Nanobody variants against a bacterial VOC domain-containing protein

The target is a bacterial VOC domain-containing protein: MILGMNHFTVIAENPQATMDFYTGMLGLKEGFRPDLGFPGAWLYGEDTRHAILHVYFDRPVPAQRAGVIDHMAFTAKGLREVKARFDAAGWKYDLRRQAGALWQLFCHDPNGAKVELDFDKAEEP

The starting nanobody, numbered sequentially along its chain, is: QLQLVESGGGLVQAGGSMRLSCAASRNIKDFVVGWHRQAPGKQRELVAKIFLSIAAYADSVKGRFTISRDNTKNTVYLQMNSLKVEDTAVYYCAAKLFDKSDDYWGQGTQVTVSS

Predicted complex (target, then binder):
């Protein structure tokens, strides 16, 4: 029986750009990773007990960047700060407000993976 | 409290290359760093900017210029290839914290492209 989402894995076309995006732009933290015999990183949220995003550094990137998994979504905080970072970088995004619900920020990572950030409805841009 | 010093300017023939450097007096990790240029009689324009490793360029220089940074040296570079006479200007390094509006500016370096 599934108990919950454990993690996603992304293939980094450019390892430094990928790490800058998820850690510098989005505030994930690099942390413990066991010796798996290949290069990569494990990224943790603020209070997560396990890495929620794994990164492969040494894998070919598929020619098609989209598939049947349309995107991954993260619970996030600090909407104004994240927006300021995206604006400062000139990084394309689409910020939406579901009617009477949370804020959704959609973007693509450096590898073409679609990403959604969900912010509490009480936050302001 | 941030000082910026440009270097690497000078005279170059059209079609040539030149690399500008912008040395910062402290760590610039959280700064948006940009190169601007001002040709005689024209307004100052943004040429390129970088935040983290994410670069953006003016349309007039895309494919010819590359901005990069070395955080271990607190330095930002502008590699200019396939130079044109129209690239002749004073080039300024500017920086700001990503979430602030106050800019810090260097003194500028002259780039002259001769035909």
């Amino acid at each position: 029986m599934i108990l919950g989402m454990n993690h996603f894995t992304v293939i980094a076309e450019n390892p430094q750009a990928t790490m800058d995006f998820y850690t510098g732009m989005l505030g994930l933290k690099e942390g413990f990773r066991p010796d798996l015999g290949f290069p990569g990183a494990w990224l943790y949220g603020e209070d997560t007990r396990h890495a929620i995003l794994h990164v492969y550094f040494d894998r070919p990137v598929p020619a098609q960047r989209a598939g049947v998994i349309d995107h991954m979504a993260f619970t996030a905080k600090g909407l104004r700060e994240v927006k300021a970072r995206f604006d400062a970088a000139g990084w394309k995004y689409d910020l939406r407000r579901q009617a009477g619900a949370l804020w959704q920020l959609f973007c693509h990572d450096p590898n073409g993976a679609k990403v959604e950030l969900d912010f509490d409805k009480a936050e302001e841009p | 409290q941030l000082q910026l010093v440009e270097s690497g300017g000078g005279l170059v023939q059209a079609g040539g290359s030149m690399r500008l450097s912008c040395a910062a007096s402290r760590n610039i990790k959280d700064f948006v760093v940009g190169w601007h240029r001002q040709a005689p009689g024209k307004q100052r324009e943004l040429v390129a900017k970088i935040f983290l490793s994410i670069a953006a360029y003016a349309d007039s220089v895309k494919g010819r210029f590359t901005i990069s940074r070395d955080n271990t040296k607190n330095t930002v570079y502008l590699q200019m290839n396939s130079l044109k006479v129209e690239d002749t200007a004073v080039y300024y390094c500017a920086a700001k914290l990503f979430d602030k509006s106050d800019d810090y500016w260097g003194q500028g370096t002259q780039v002259t492209v001769s035909s």

All structures and binding outcomes here are computed predictions, not measurements.

Round 1 applies V32->L in CDR1 and L52->K in CDR2 to the starting nanobody, the initial template, and is predicted to be strongly deleterious. In the template, V32 rests on target A88 and L52 on target D20, G24 and M25. The variant has no reliable pose, so either extra bulk or added charge could be responsible.

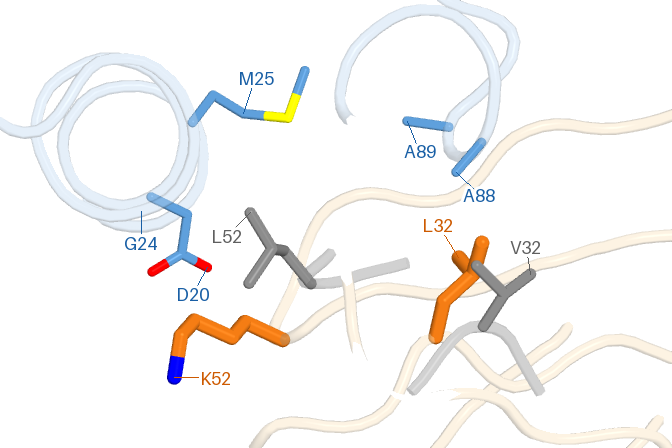
Binder edits L52->K and V32->L beside target D20, G24, M25 and A88, with old side chains gray, new ones orange and target residues blue. Throughout, dashed lines are the polar contacts of just the one model drawn; some don't hold up in repeat predictions, and the text doesn't count them.

Round 2 pairs F51->M in CDR2 with F98->Q in CDR3, and the prediction is strongly deleterious. Binder F51 covers target M25, R85, A88 and A89, while F98 lies against target E81, A84 and R85. The variant cannot be placed confidently, perhaps because flexible chains cover this helical surface less well than rings.

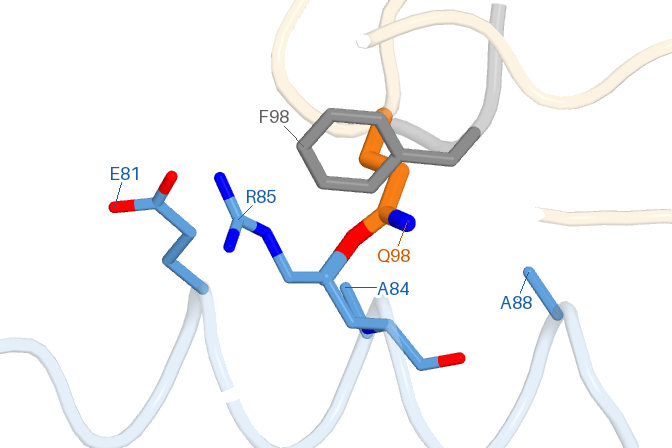
Binder edit F98->Q beside target E81, A84, R85 and A88.

Round 3 combines F51->L, I54->F and F98->Y and is predicted to be neutral, leaving the template unchanged. Binder L51 only grazes the surface F51 covers. However, F54 keeps the isoleucine's contacts with target M25, A89 and W91 and adds A17, D20 and F21, while Y98 gains a hydrogen bond to target E81. These gains may offset the loss.

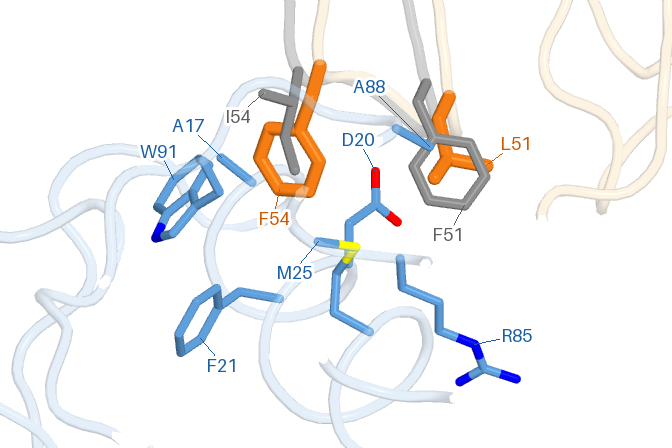
Binder edits I54->F and F51->L among target F21, M25, R85, A88 and W91.

In round 4, L52->K alone is predicted to be strongly deleterious. No dependable pose remains, so this edit does not need V32->L to disrupt the model. Although target D20 offers an opposite charge, the neighboring G24 and M25 probably favor a nonpolar partner.

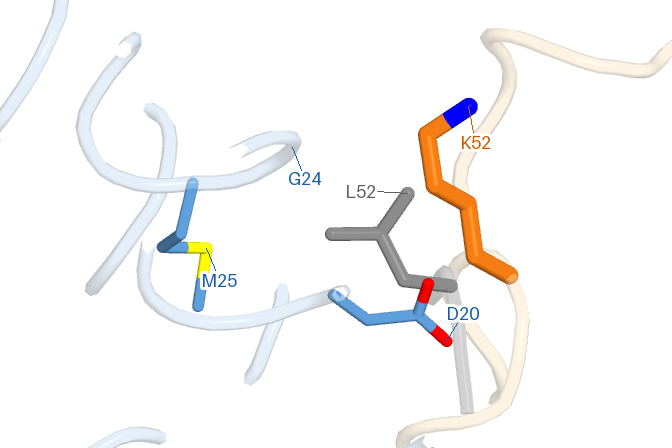
Binder edit L52->K facing target D20, G24 and M25.

Round 5 makes L52->F and L97->G, with a deleterious predicted effect. Binder L97 has no stable target contact, and the variant's placement is uncertain. The ring may fit poorly against target G24 and M25, or glycine may loosen CDR3.

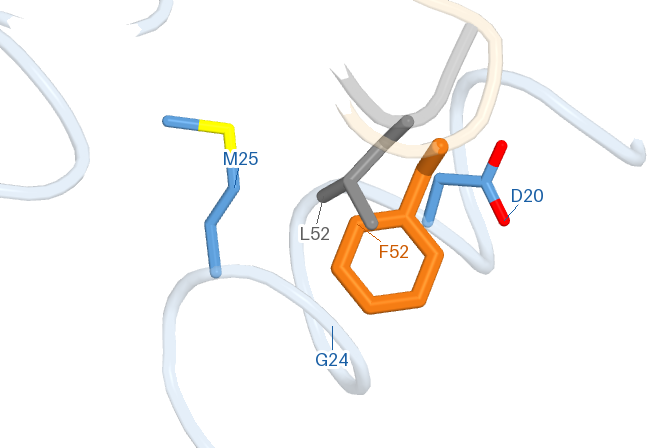
Binder edit L52->F facing target D20, G24 and M25.

Round 6 introduces A56->N in CDR2, which is predicted to be beneficial and enters the template. The alanine makes no lasting contact, whereas asparagine just reaches target A89 and G90, where a helix gives way to a loop. Binder S53 meanwhile loses its backbone hydrogen bond to target D20. Greater reach may help, but such light contacts do not fully explain the gain.

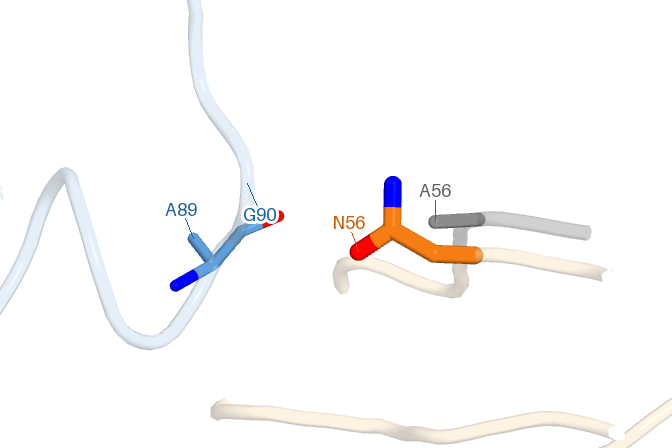
Binder edit A56->N near target A89 and G90.

Round 7 brings together F51->Y, S53->P and I54->G. The set is predicted to be strongly beneficial, and all three are carried forward. Binder Y51 adds a hydrogen bond to target R85. P53 trades serine's hydrogen bond to target D20 for packing against A17, D20, F21, M25 and W91, while G54 largely withdraws from the surface. Elsewhere, binder D30 gains a salt bridge to target R85 and framework R69 a backbone hydrogen bond to target Q16, though V32 and F98 lose packing on target A88 and E81, respectively. Proline and glycine may reshape the CDR2 turn to suit this mostly nonpolar patch, but the round isolates no single edit.

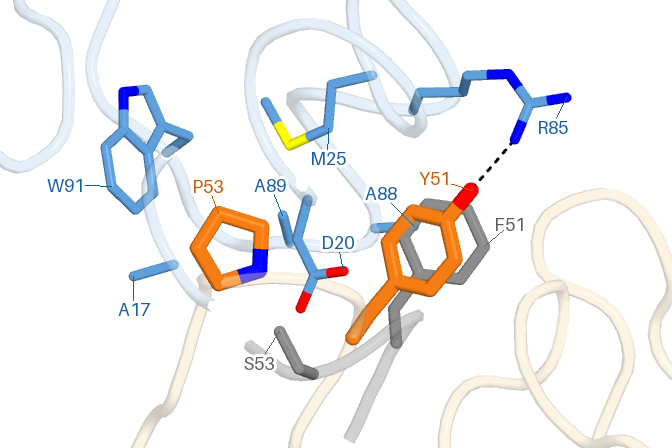
Binder edits F51->Y and S53->P among target A17, D20, M25, R85 and W91.

Round 8, with Y51->L and L52->F, is predicted to be strongly deleterious. Leucine cannot make tyrosine's hydrogen bond to target R85 and offers less surface to A88 and A89, while phenylalanine adds bulk next door. Without a trustworthy pose, both are only possible causes.

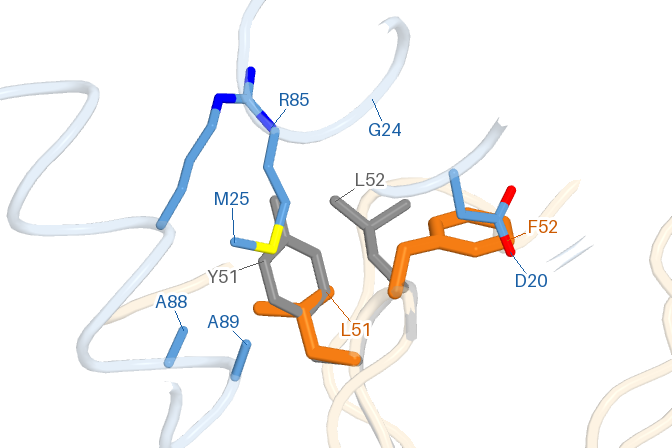
Binder edits Y51->L and L52->F, laid onto the template's pose, near target G24, M25, R85 and A88.

For G54->F in round 9, the prediction is deleterious. Glycine only brushes target A89 and W91, whereas the ring packs against both and against D20, F21 and M25. Other contacts appear too, including a hydrogen bond from binder K49 to the backbone of target D87. Yet binder D30 loses its salt bridge, and L52 loses packing on target D20 and M25. Since F54 is tolerated in round 3, the cost probably depends on context: with P53 already on this patch, a ring may shift the binder.

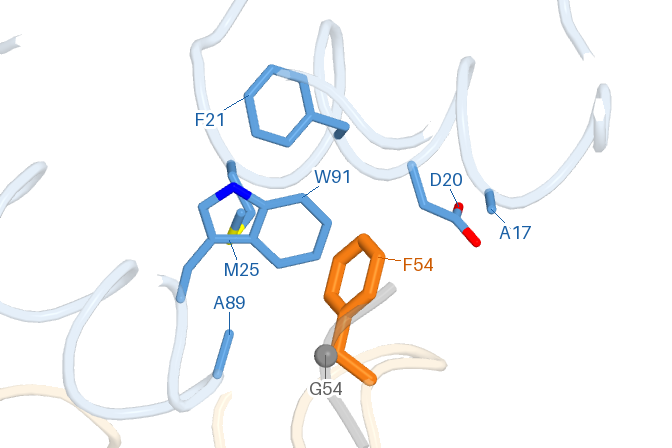
Binder edit G54->F among target D20, F21, M25, A89 and W91.

Round 10 couples L52->F with N56->G and is predicted to be strongly deleterious. Glycine removes the side chain that reaches target A89 and G90, and the ring replaces leucine against target G24 and M25. No convincing pose emerges to separate the two effects.

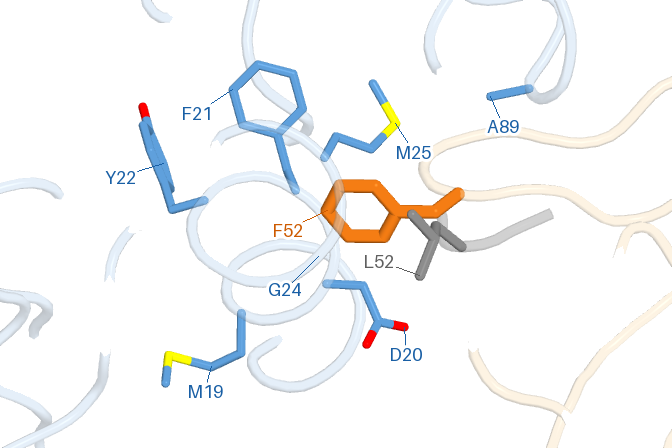
Binder edit L52->F, laid onto the template's pose, near target D20, F21, G24 and M25.

In round 11, Y51->F and N56->Q are together predicted to be beneficial, and both join the template. Binder F51 gives up the hydrogen bond to target R85 but still packs against R85, A88 and A89, so the hydroxyl appears dispensable. Q56, one methylene longer than asparagine, hydrogen bonds to the backbone of target A88 and rests on G90. Binder F98 also gains target A88, while P53 loses target M25. Glutamine's reach is a plausible source of the gain, although it is not tested alone.

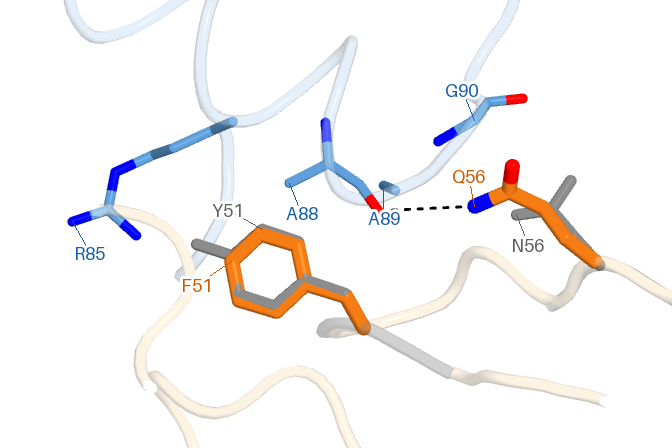
Binder edits Y51->F and N56->Q beside target R85, A88, A89 and G90.

Round 12 makes P53->M and A55->F, a pair predicted to be strongly deleterious. In the template, P53 sits against target A17, D20, F21 and W91, and A55 skims target A89. The variant finds no settled pose, possibly because the turn loses proline's rigidity or cannot accommodate a ring at 55.

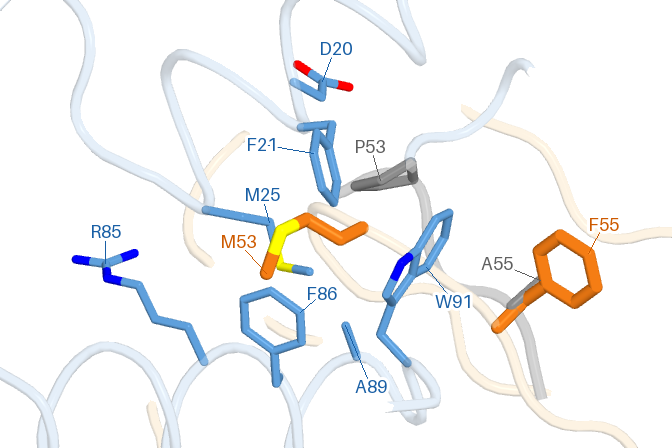
Binder edits P53->M and A55->F, laid onto the template's pose, near target D20, F21, A89 and W91.

The single edit of round 13, F51->I, is predicted to be strongly deleterious. The binder can no longer be placed reliably, so hydrophobicity alone seems insufficient here. A smaller, beta-branched side chain probably cannot reproduce the flat face that phenylalanine presents to target R85, A88 and A89.

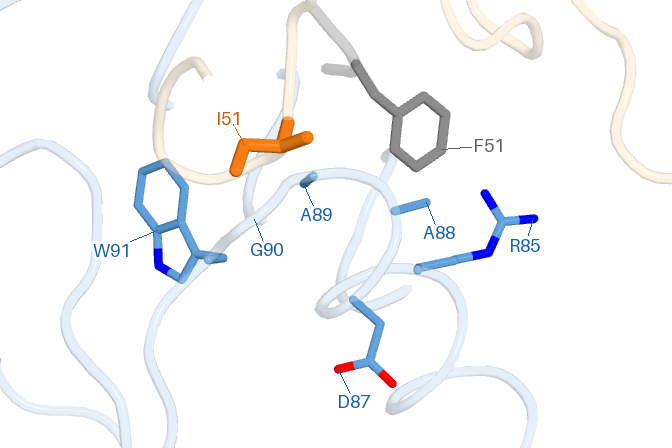
Binder edit F51->I, laid onto the template's pose, near target R85, A88 and A89.

Round 14 combines K29->H and D30->E in CDR1 with L52->S, and the predicted effect is strongly deleterious. Binder K29 lightly touches target T23 and G24, and D30 pairs with target R85. Glutamate keeps that charge but changes its reach, while serine removes most of leucine's nonpolar surface. The pose is uncertain, and any of the three may contribute.

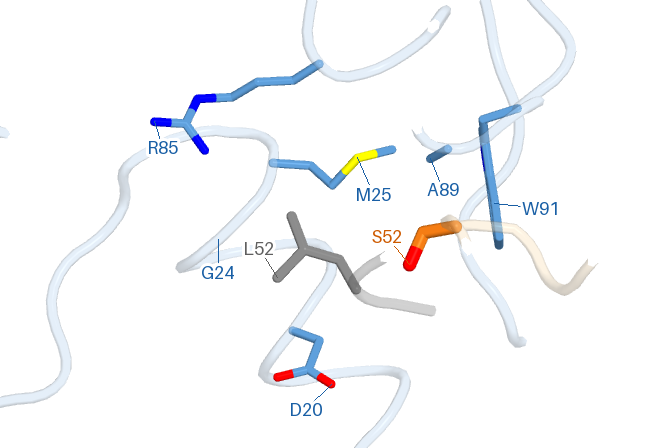
Binder edit L52->S, laid onto the template's pose, near target D20, G24 and M25.

V32->F, F51->I and F98->W make up round 15, which is predicted to be strongly deleterious. Binder V32 and F98 both lie by target A88, where larger rings could crowd each other. However, F51->I alone is enough to lose a reliable pose, so the same loss here says little about the other edits.

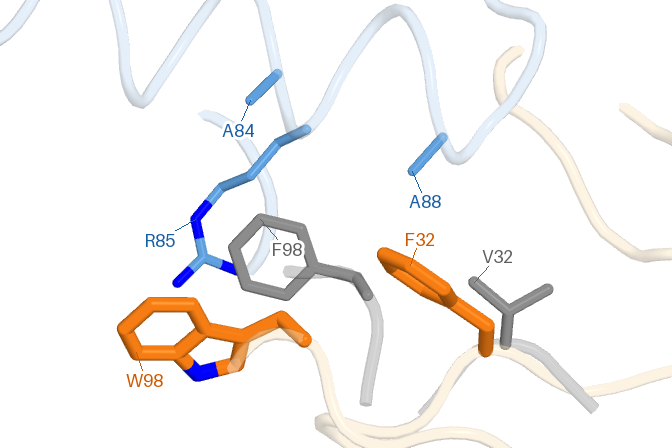
Binder edits F98->W and V32->F, laid onto the template's pose, near target A84, R85 and A88.

In round 16, L52->Y is predicted to be deleterious. Tyrosine meets the same target residues as leucine, D20, G24 and M25. The losses lie elsewhere: binder framework residue N71 gives up its backbone hydrogen bond and packing with target Q16, and F98 leaves target A88. The larger ring may tilt the binder enough to disturb both sides of the interface.

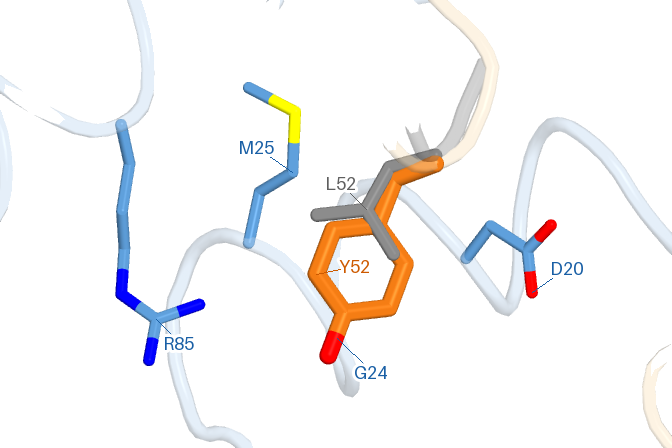
Binder edit L52->Y beside target D20, G24, M25 and R85.

Round 17 applies P53->S, Q56->S and S101->D, giving a strongly deleterious prediction. Binder S53 hydrogen bonds to the backbone of target A17 and F21, but of proline's packing partners it keeps only W91. S56 no longer holds target A88 or G90, and binder position 101 makes no steady contact before or after. The new hydrogen bonds apparently do not make up for what is lost.

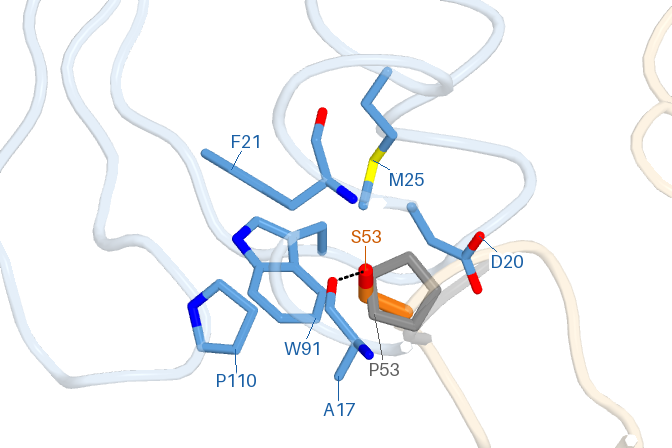
Binder edit P53->S among target A17, D20, F21 and W91.

Round 18 joins L52->F, P53->S and Q56->N and is predicted to be strongly deleterious. Binder F52 retains leucine's partners, S53 packs only against target A17 and W91, and N56 bonds to the backbone of target A89 instead of A88. F51 and F98 pick up target M25 and E81, respectively, but binder R69 and N71 lose their backbone hydrogen bonds to target Q16, and R69 its salt bridge to target D20. As in round 16, changes in CDR2 seem to unseat the framework.

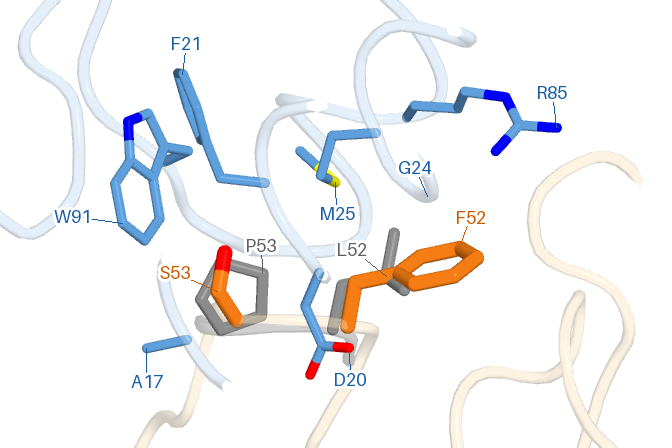
Binder edits P53->S and L52->F among target A17, D20, G24, M25 and W91.

With F51->M and P53->V, round 19 is predicted to be strongly deleterious. Both replacements are nonpolar, yet no credible pose results. The flat ring against target R85 and A88 and the rigid proline against target F21 and W91 may matter for their shapes, though their shares cannot be separated.

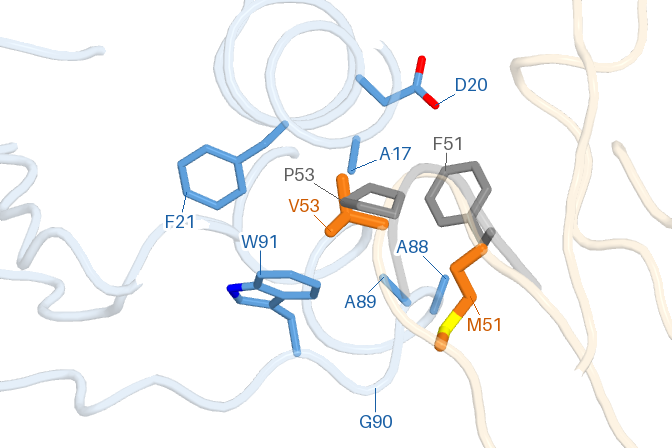
Binder edits P53->V and F51->M, laid onto the template's pose, near target A17, F21, A88, A89 and W91.

The best design overall is the template from round 11, which differs from the start by S53->P, I54->G and A56->Q. It has a confidently modelled interface and is predicted to bind far better than the start: QLQLVESGGGLVQAGGSMRLSCAASRNIKDFVVGWHRQAPGKQRELVAKIFLPGAQYADSVKGRFTISRDNTKNTVYLQMNSLKVEDTAVYYCAAKLFDKSDDYWGQGTQVTVSS

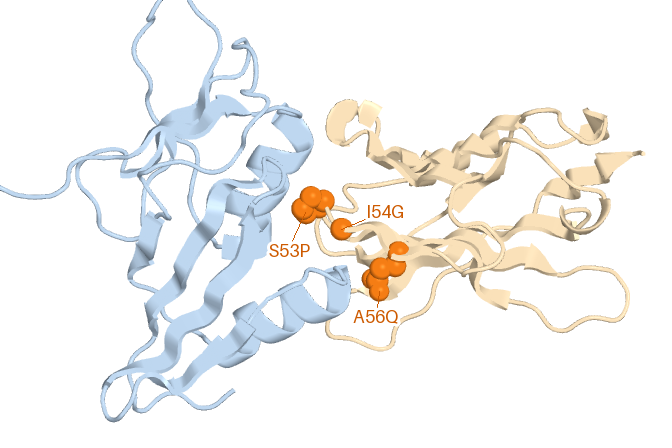
The whole final complex, with the target pale blue, the binder pale orange and side chains that differ from the start as orange spheres.

The predictions favor a binder whose CDR2 fits closely against the target's helices. Position 51 is best served by phenylalanine or tyrosine over target R85, A88 and A89, and position 52 by leucine against target D20, G24 and M25. Proline at 53, followed by glycine, covers target A17, D20, F21 and W91, and glutamine at 56 reaches the backbone of target A88. Around this core, the favored design keeps the acidic D30 paired with target R85, the aromatic F98 on target A84, R85 and A88, and the polar framework residues R69 and N71 bonded to target Q16 and D20, although no round isolates these four.

The predictions disfavor lysine or an aromatic ring at binder position 52, isoleucine at 51, and phenylalanine at 54 once P53 is present. Combinations that replace P53 or shorten the side chain at 56 also fare poorly. Extra local packing is not expected to help when it comes at the cost of the salt bridges and framework hydrogen bonds around it.